# Editing a minibinder against a glutaredoxin domain-containing protein

The target was a glutaredoxin domain-containing protein from Hyphomicrobiales.

Target sequence: MYASTYSPVVRRPQTADVAVYGSRWCGITMMVRRHLDRAGVPYRFIDWEAHPEARTQLEWIAGGRIGSPTVTIGGQVLVQPSLRELDWALSRAGYR

Starting binder sequence: QEAREPTEEDLWNAFYYAYYENGSEDDVKEMYEYIEELLKKAGNKKKLKLAKKIFKLFLKFIKQ

The two are predicted to dock like this:
């Protein structure tokens, strides 16, 4: 096995895991979720009204105040991103 | 844990956001379609009727 062809056999994520945290019926959160759906970007939705522990854990990771939605892309935390900010972050993480 | 149902305020604010903070009447329609999809998956016929009512009221509001 030659070491120069790592890319296709080493499936380290070229795309980071995407998660959307927030209130299910928040308009901003729903708009972000719809945008991701349309872009074909897989993500997990964490309804933090149903799972308040997830909100607390995210506040720890983000180092401060967060709001609905907060999107994580790998280790990056985007607090209430605009769709343009979201698209830019997705592009950097290997999504379109 | 089970997700709570949307209130009238939730629905109105979602349409308001779609129209005034992000875009257009088309964005309001897209928001309604998404809410409709979610409520259909949950089998919530009562809230489906509410969402449609609030959507129509919002469309009337922005066309005045």
């Amino acid at each position: 096995m030659y070491a120069s062809t790592y890319s296709p056999v080493v499936r380290r994520p070229q795309t980071a895991d995407v998660a959307v945290y927030g209130s299910r019926w928040c308009g901003i959160t729903m708009m972000v979720r719809r945008h991701l759906d349309r872009a074909g970007v897989p993500y997990r939705f964490i309804d933090w009204e149903a799972h308040p522990e997830a909100r607390t854990q995210l506040e720890w990771i983000a180092g401060g105040r967060i709001g609905s939605p907060t999107v994580t892309i790998g280790g990056q935390v985007l607090v209430q991103p605009s769709l343009r900010e979201l698209d830019w972050a997705l592009s950097r993480a290997g999504y379109r | 844990q089970e997700a709570r149902e949307p209130t009238e305020e939730d629905l109105w604010n979602a349409f308001y956001y779609a129209y005034y903070e992000n875009g257009s009447e088309d964005d309001v329609k897209e928001m309604y379609e998404y809410i409709e999809e979610l409520l259909k998956k949950a089998g919530n016929k009562k809230k489906l009727k509410l969402a449609k009512k609030i959507f129509k009221l919002f469309l009337k509001f922005i066309k005045q």

All structures and binding effects described here were computed, not measured.

## 1. E5N, D10E and N22G

When E5N, D10E and N22G were introduced, predicted binding weakened relative to the starting design, which remained the reference. Binder E10, in helix 1, lay against target W25 as D10 had. Binder position 5 still only brushed that tryptophan, and position 22 still grazed target M31. These largely unchanged contacts did not explain the loss.

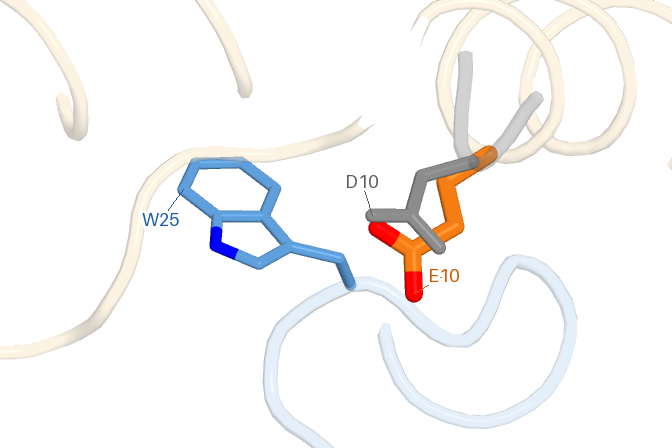
D10E beside target W25, with the old side chain in gray, the new one in orange and the target in blue. Throughout, dashed lines are the polar contacts of just the one model drawn; the description keeps to bonds found in a majority of the models.

## 2. A14L and M31F

Once A14L and M31F were made, binding was expected to be poorer. Binder A14 had scarcely reached the target, whereas L14 met target W25, C26 and M30. In helix 2, binder F31 kept target M30 and M31 but exchanged G27 for R34. Meanwhile, binder L38 and L39 lost target W25. The bulkier side chains may have propped the helices away from the target, gaining local contacts at the expense of others.

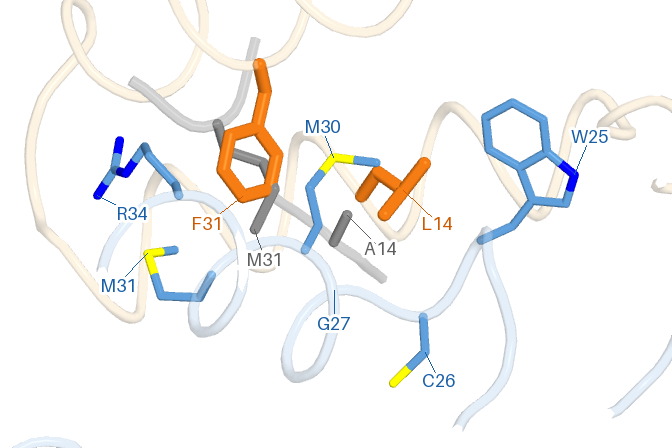
M31F and A14L with target W25, C26, G27, M30, M31 and R34.

## 3. Y17F, S24D and M31V

With Y17F, S24D and M31V in place, modelled binding fell sharply. Binder Y17 had covered target G27, I28 and M31, but F17 retained only I28. The short, branched valine at binder position 31 kept target M31 and lost G27 and M30. Binder loop position 24 had no lasting contact in either form. Thinner coverage of this nonpolar patch probably caused the decline, though no single edit could be blamed.

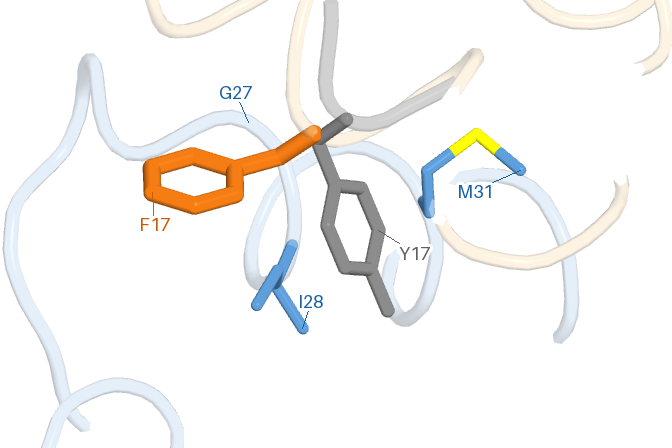
Y17F beside target G27, I28 and M31.

## 4. Y17K and L39F

Predicted affinity following Y17K and L39F decreased greatly, and the binder could no longer be placed reliably on the target. In the reference, binder Y17 rested on target G27, I28 and M31, and binder L39 on target W25. A positive charge may have suited the first site poorly, or a rigid ring may have crowded the second.

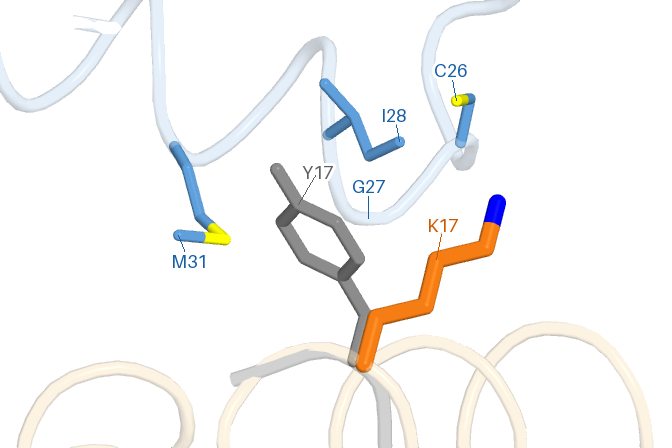
Y17K with target C26, G27, I28 and M31.

## 5. P6S and E30A

P6S and E30A: computed binding deteriorated severely versus the reference, and no dependable bound arrangement emerged. Binder P6, in the N-terminal loop, had leaned on target W25, while binder E30 had formed a salt bridge with target R38. Serine offered less nonpolar surface and less backbone restraint than proline, and alanine carried no charge, so either edit could have contributed.

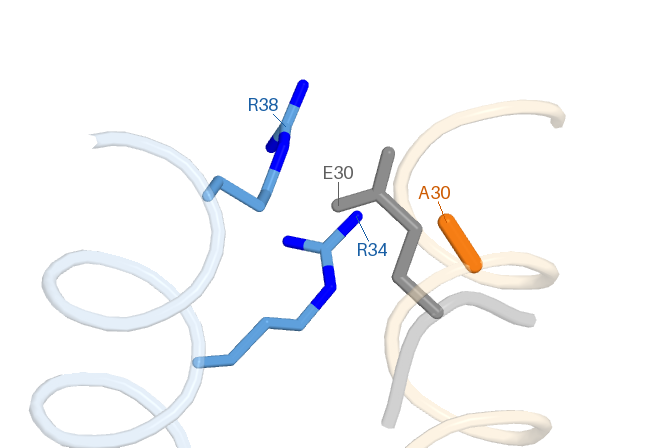
E30A near target R34 and R38.

## 6. N22G and Y34F

The variant carrying N22G and Y34F was predicted to bind about as well as the reference. Binder F34 preserved the tyrosine's contacts with target M30 and R34 and added R33, while binder G22 gave up a marginal contact with target M31. The tyrosine hydroxyl therefore seemed dispensable. Neither edit was carried forward, and the starting design stayed the reference.

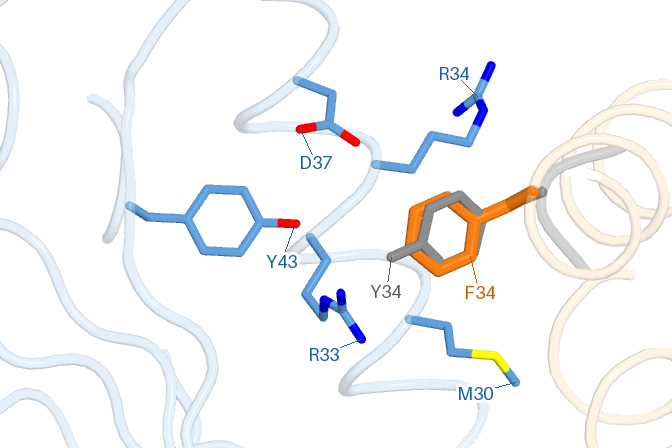
Y34F among target M30, R33, R34, D37 and Y43.

## 7. A3G, I35L and E37D

When A3G, I35L and E37D were introduced, modelled binding weakened. Binder A3 had sat against target R24, but G3 only skimmed target R24 and D47. Binder L35 met target W25 and M30 just as isoleucine had, and binder position 37 made no persistent contact before or after. A looser N-terminal loop was one plausible cause, as was aspartate's weaker tendency to form a helix.

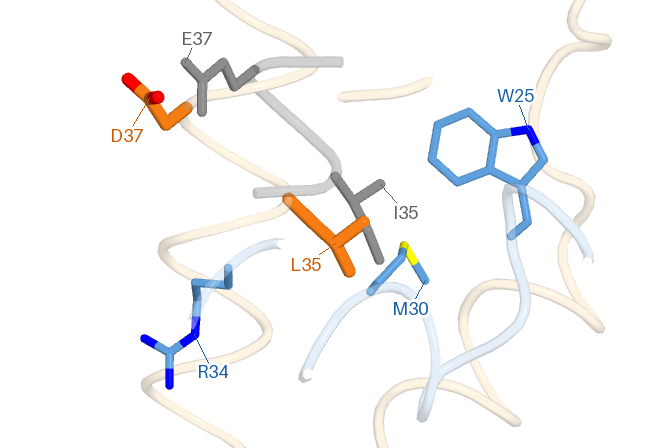
I35L and E37D with target W25, M30 and R34.

## 8. R4K and P6I

Once R4K and P6I were made, binding was expected to be poorer. Binder K4 retained the backbone hydrogen bond to target W25 and the salt bridge with target E49, and binder I6 still touched the tryptophan. Binder L39, however, lost its contact with that ring. The loop edits may have shifted how the loop and helix 2 fitted around it.

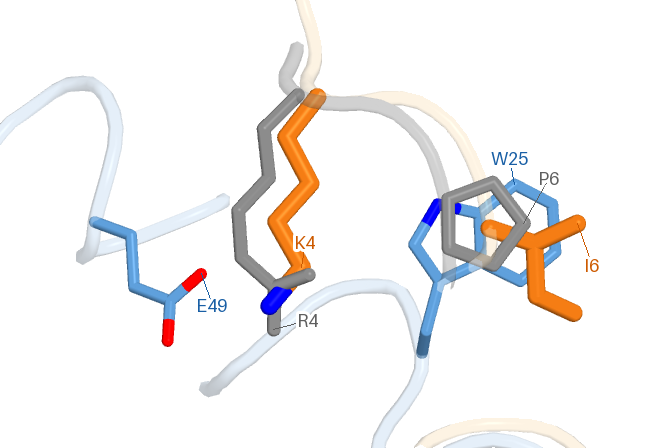
R4K and P6I beside target W25 and E49.

## 9. E5D and A42M

With E5D and A42M in place, predicted binding rose. Binder position 5 stayed at the fringe of target W25. In helix 2, binder A42 had made no regular contact, but the longer, flexible M42 reached the tryptophan. Extra nonpolar cover for that ring was the likeliest explanation, although the edits were not tested separately. Both were carried into the new reference.

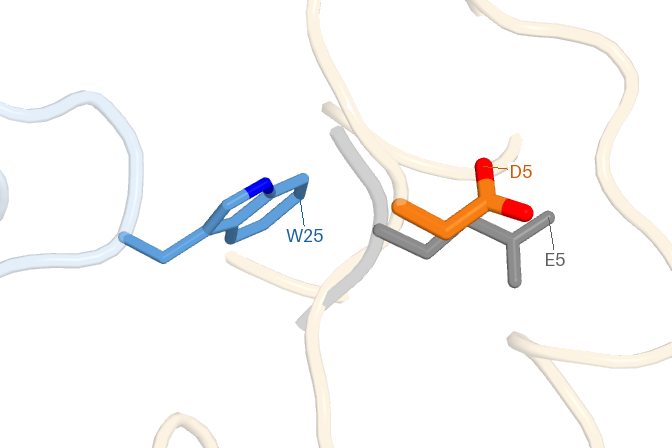
E5D near target W25.

## 10. Q1V, D10W and Y34D

Computed affinity following Q1V, D10W and Y34D decreased steeply, leaving the binder's placement uncertain. In the reference, binder Q1 touched target A50, binder D10 touched target W25, and binder Y34 lay across target M30 and R34. Tryptophan may have been too large for position 10, while aspartate at position 34 removed a ring suited to methionine and the aliphatic stem of arginine.

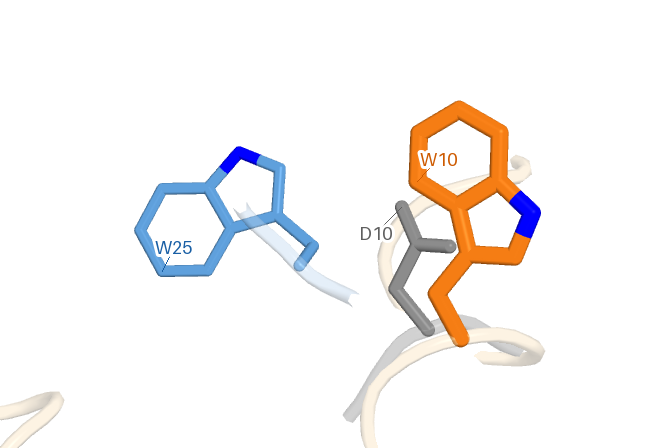
D10W beside target W25, with the variant laid onto the reference's pose.

## 11. A3G, R4K and E36K

A3G, R4K and E36K: predicted binding deteriorated greatly versus the reference. Binder G3 lost target R24. Binder K4 kept its backbone hydrogen bond to target W25, but no longer lay against that residue or paired with target E49. Binder M31 also lost target G27, while binder position 36 stayed out of the interface. A weakened hold by the loop seemed likely, consistent with designs 7 and 8.

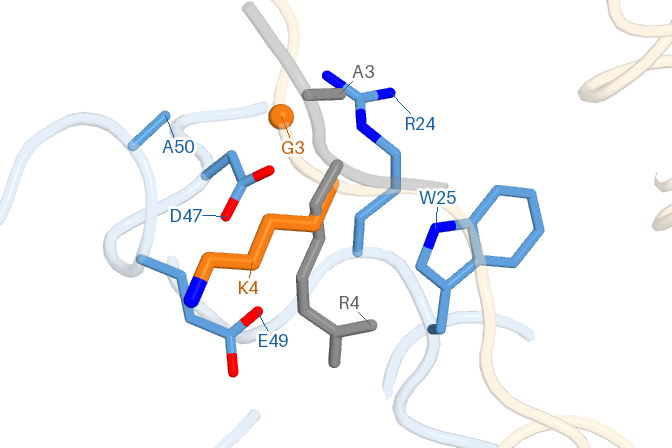
R4K and A3G with target R24, W25, D47, E49 and A50.

## 12. E30D, Y34F and L38Q

The variant carrying E30D, Y34F and L38Q was predicted to bind better, and it became the reference. Binder E30 had by then only grazed target R38, whereas D30 formed salt bridges with target R34 and R38. Binder F34 added target R33 to its neighbours. Binder Q38 kept the leucine's contact with target W25 and gained hydrogen bonds to target R24 and R33. The unedited binder residues E33 and E37 also paired with target R34.

Helix 2 thus appeared to match the target's arginines better, offering them carboxylates and an amide. Since Y34F had accompanied no gain in design 6, the other edits or the combination probably mattered.

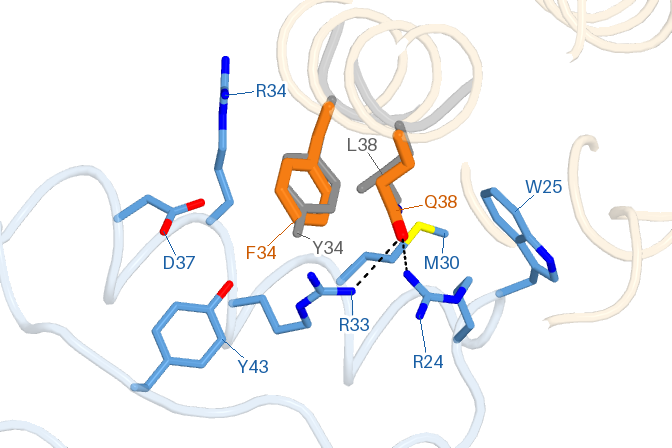
Y34F and L38Q with target R24, W25, M30, R33 and R34.

## 13. Q1I and A3D

When Q1I and A3D were introduced, computed binding weakened. Binder I1 made only glancing contact with target A50, on which glutamine had rested. Binder D3 stayed against target R24 and formed a salt bridge with it, but also came close to target D47. Repulsion between these aspartates, or the looser terminus, may have outweighed both the bridge and a new contact between binder N22 and target M31.

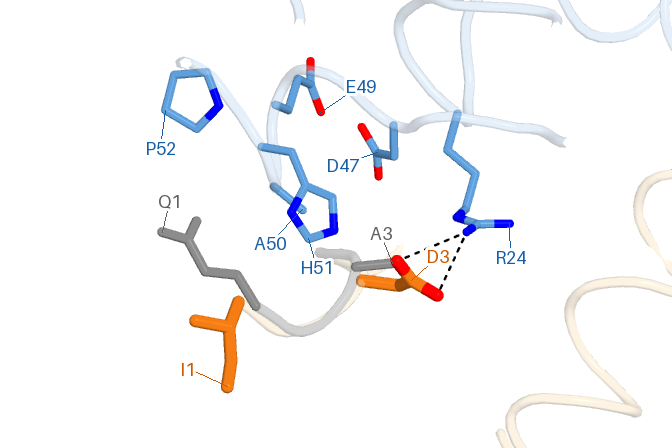
A3D and Q1I near target R24, D47, E49 and A50.

## 14. P6L, S24D and F34Y

Once P6L, S24D and F34Y were made, binding was expected to be much poorer. Binder L6 still met target W25, and binder position 24 remained disengaged. The restored Y34 lost target R33, binder E33 and E37 lost their salt bridges with target R34, and binder M31 lost target G27. The hydroxyl, apparently unimportant in design 6, may have disturbed the newer charged network, although the missing proline could also have been responsible.

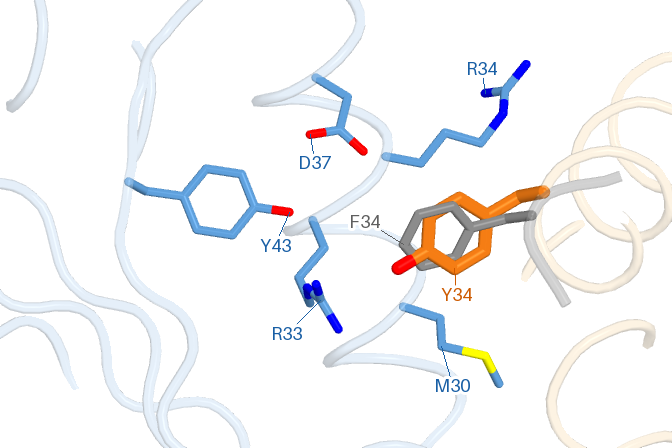
F34Y among target M30, R33, R34, D37 and Y43.

## 15. Q1F and A14L

With Q1F and A14L in place, modelled binding fell a long way. Binder F1 kept target A50, and binder L14 pressed against target W25 and M30. Target R34 gained a backbone hydrogen bond and a salt bridge with binder D27, but lost its bridges to binder D30 and E33. Binder M31 also parted from target G27. As in design 2, bulk at position 14 may have displaced more useful contacts.

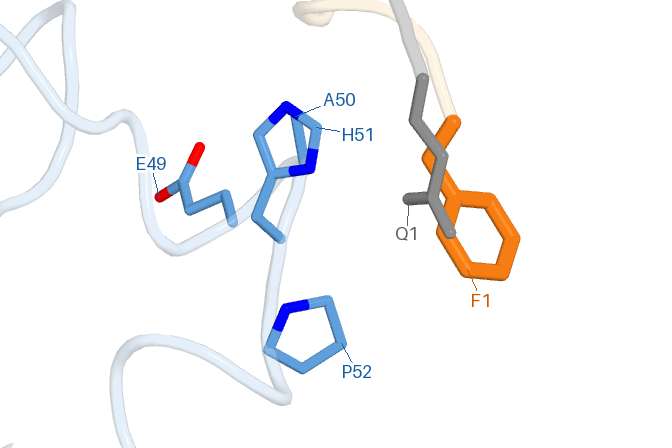
Q1F beside target E49, A50, H51 and P52.

## 16. A3P, Y17D and N22G

Predicted affinity following A3P, Y17D and N22G increased, and all three edits entered the reference. Binder D17 gave up the tyrosine's contact with target M31, but kept G27 and I28 and formed a hydrogen bond to the I28 backbone. Binder E21 now settled against target I28 and M31. Binder P3 retained target R24, and position 22 remained peripheral.

Target I28 lay near the start of a helix, where free backbone NH groups commonly welcome a carboxylate. This could explain why aspartate fared differently from phenylalanine and lysine, whose side chains could not accept such a bond. Proline may also have stiffened the loop, so the credit could not be assigned to one edit.

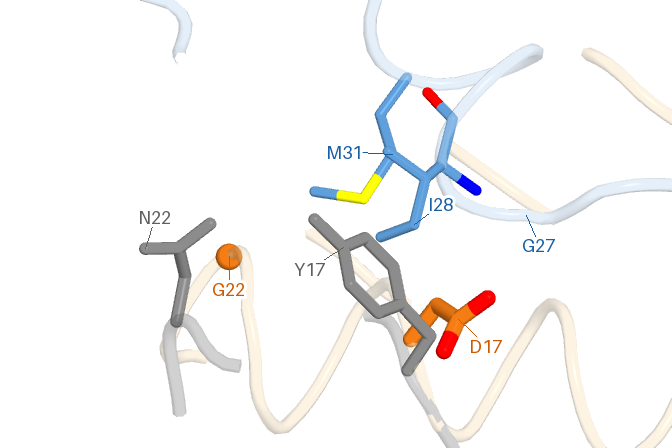
Y17D and N22G with target G27, I28 and M31.

## 17. D10F, M31T and I35W

D10F, M31T and I35W: computed binding deteriorated drastically versus the reference, with no trustworthy model of the complex. Binder D10 had bordered target W25, binder M31 had spanned target G27, M30 and M31, and binder I35 had touched target M30. The aromatic rings may have overfilled their sites, while threonine probably lacked methionine's reach, as valine had in design 3.

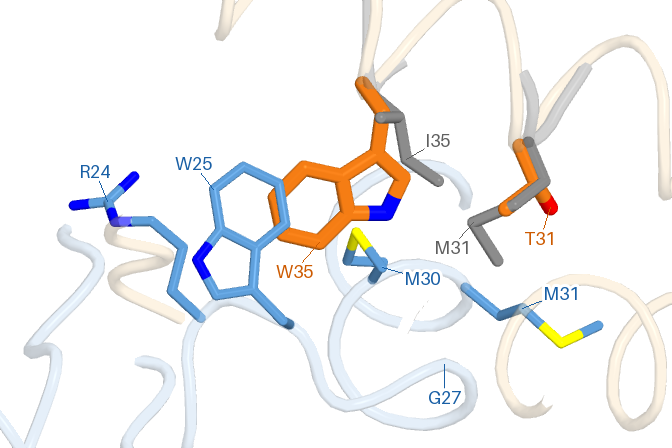
M31T and I35W near target W25, G27, M30 and M31, with the variant laid onto the reference's pose.

## 18. D10M, I35E and L39M

The variant carrying D10M, I35E and L39M was predicted to bind far worse, and its position on the target was unresolved. Binder D10 and L39 had both adjoined target W25, and binder I35 had met target M30. Burying a glutamate against that methionine was a plausible penalty, but it could not be separated from the other edits. The reference was unchanged.

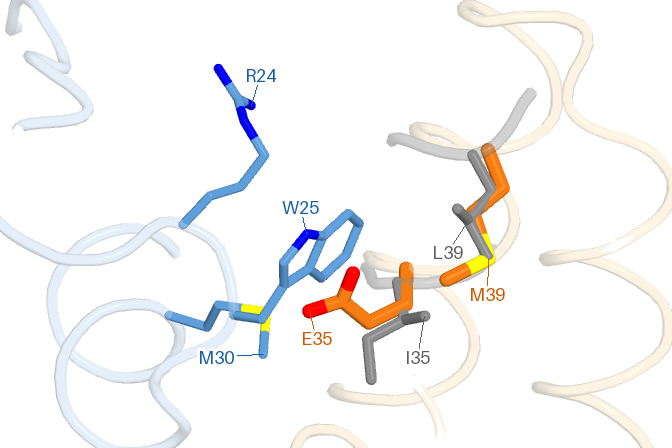
I35E and L39M near target R24, W25 and M30, with the variant laid onto the reference's pose.

## The final design and the target's preferences

Design 16 was the best overall, with far better predicted binding than the start and a confidently modelled interface. It carried A3P, E5D, Y17D, N22G, E30D, Y34F, L38Q and A42M.

Final binder sequence: QEPRDPTEEDLWNAFYDAYYEGGSEDDVKDMYEFIEEQLKKMGNKKKLKLAKKIFKLFLKFIKQ

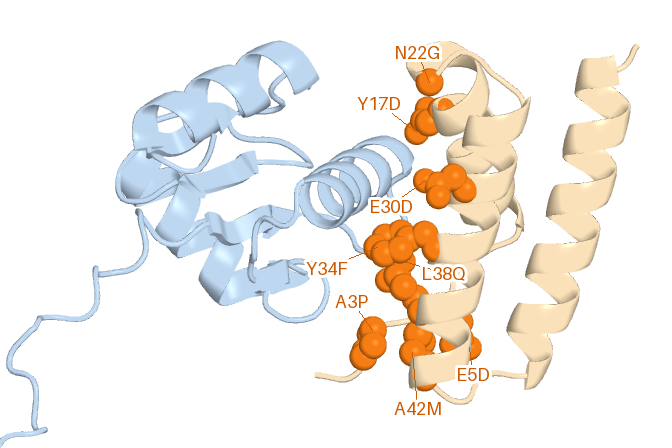
The whole final complex, with the target in pale blue, the binder in pale orange and side chains that differ from the start as orange spheres.

Because edits came in groups, the preferences of single positions remained inferences. The predictions favored surrounding target W25 with binder R4, P6, D10, Q38, L39 and a long nonpolar side chain at position 42. In the binder's loop, they favored arginine at position 4 to pair with target E49, and proline or alanine at position 3 against target R24.

Along the target helix, the predictions favored a small hydrogen-bond acceptor at binder position 17 for the target I28 backbone, with binder E21 alongside. Target M30 was best served by the nonpolar binder residues M31, F34 and I35. Acidic side chains at binder positions 30, 33 and 37 complemented target R34 and R38, while an amide at binder position 38 linked target R24 and R33.

The predictions disfavored designs with added bulk at binder positions 10 or 14, glycine or aspartate at 3, lysine at 4, or a replacement for P6. They also went against short or aromatic side chains at 31 and acidic ones at 34 or 35, favoring instead a snug nonpolar centre with polar partners around it.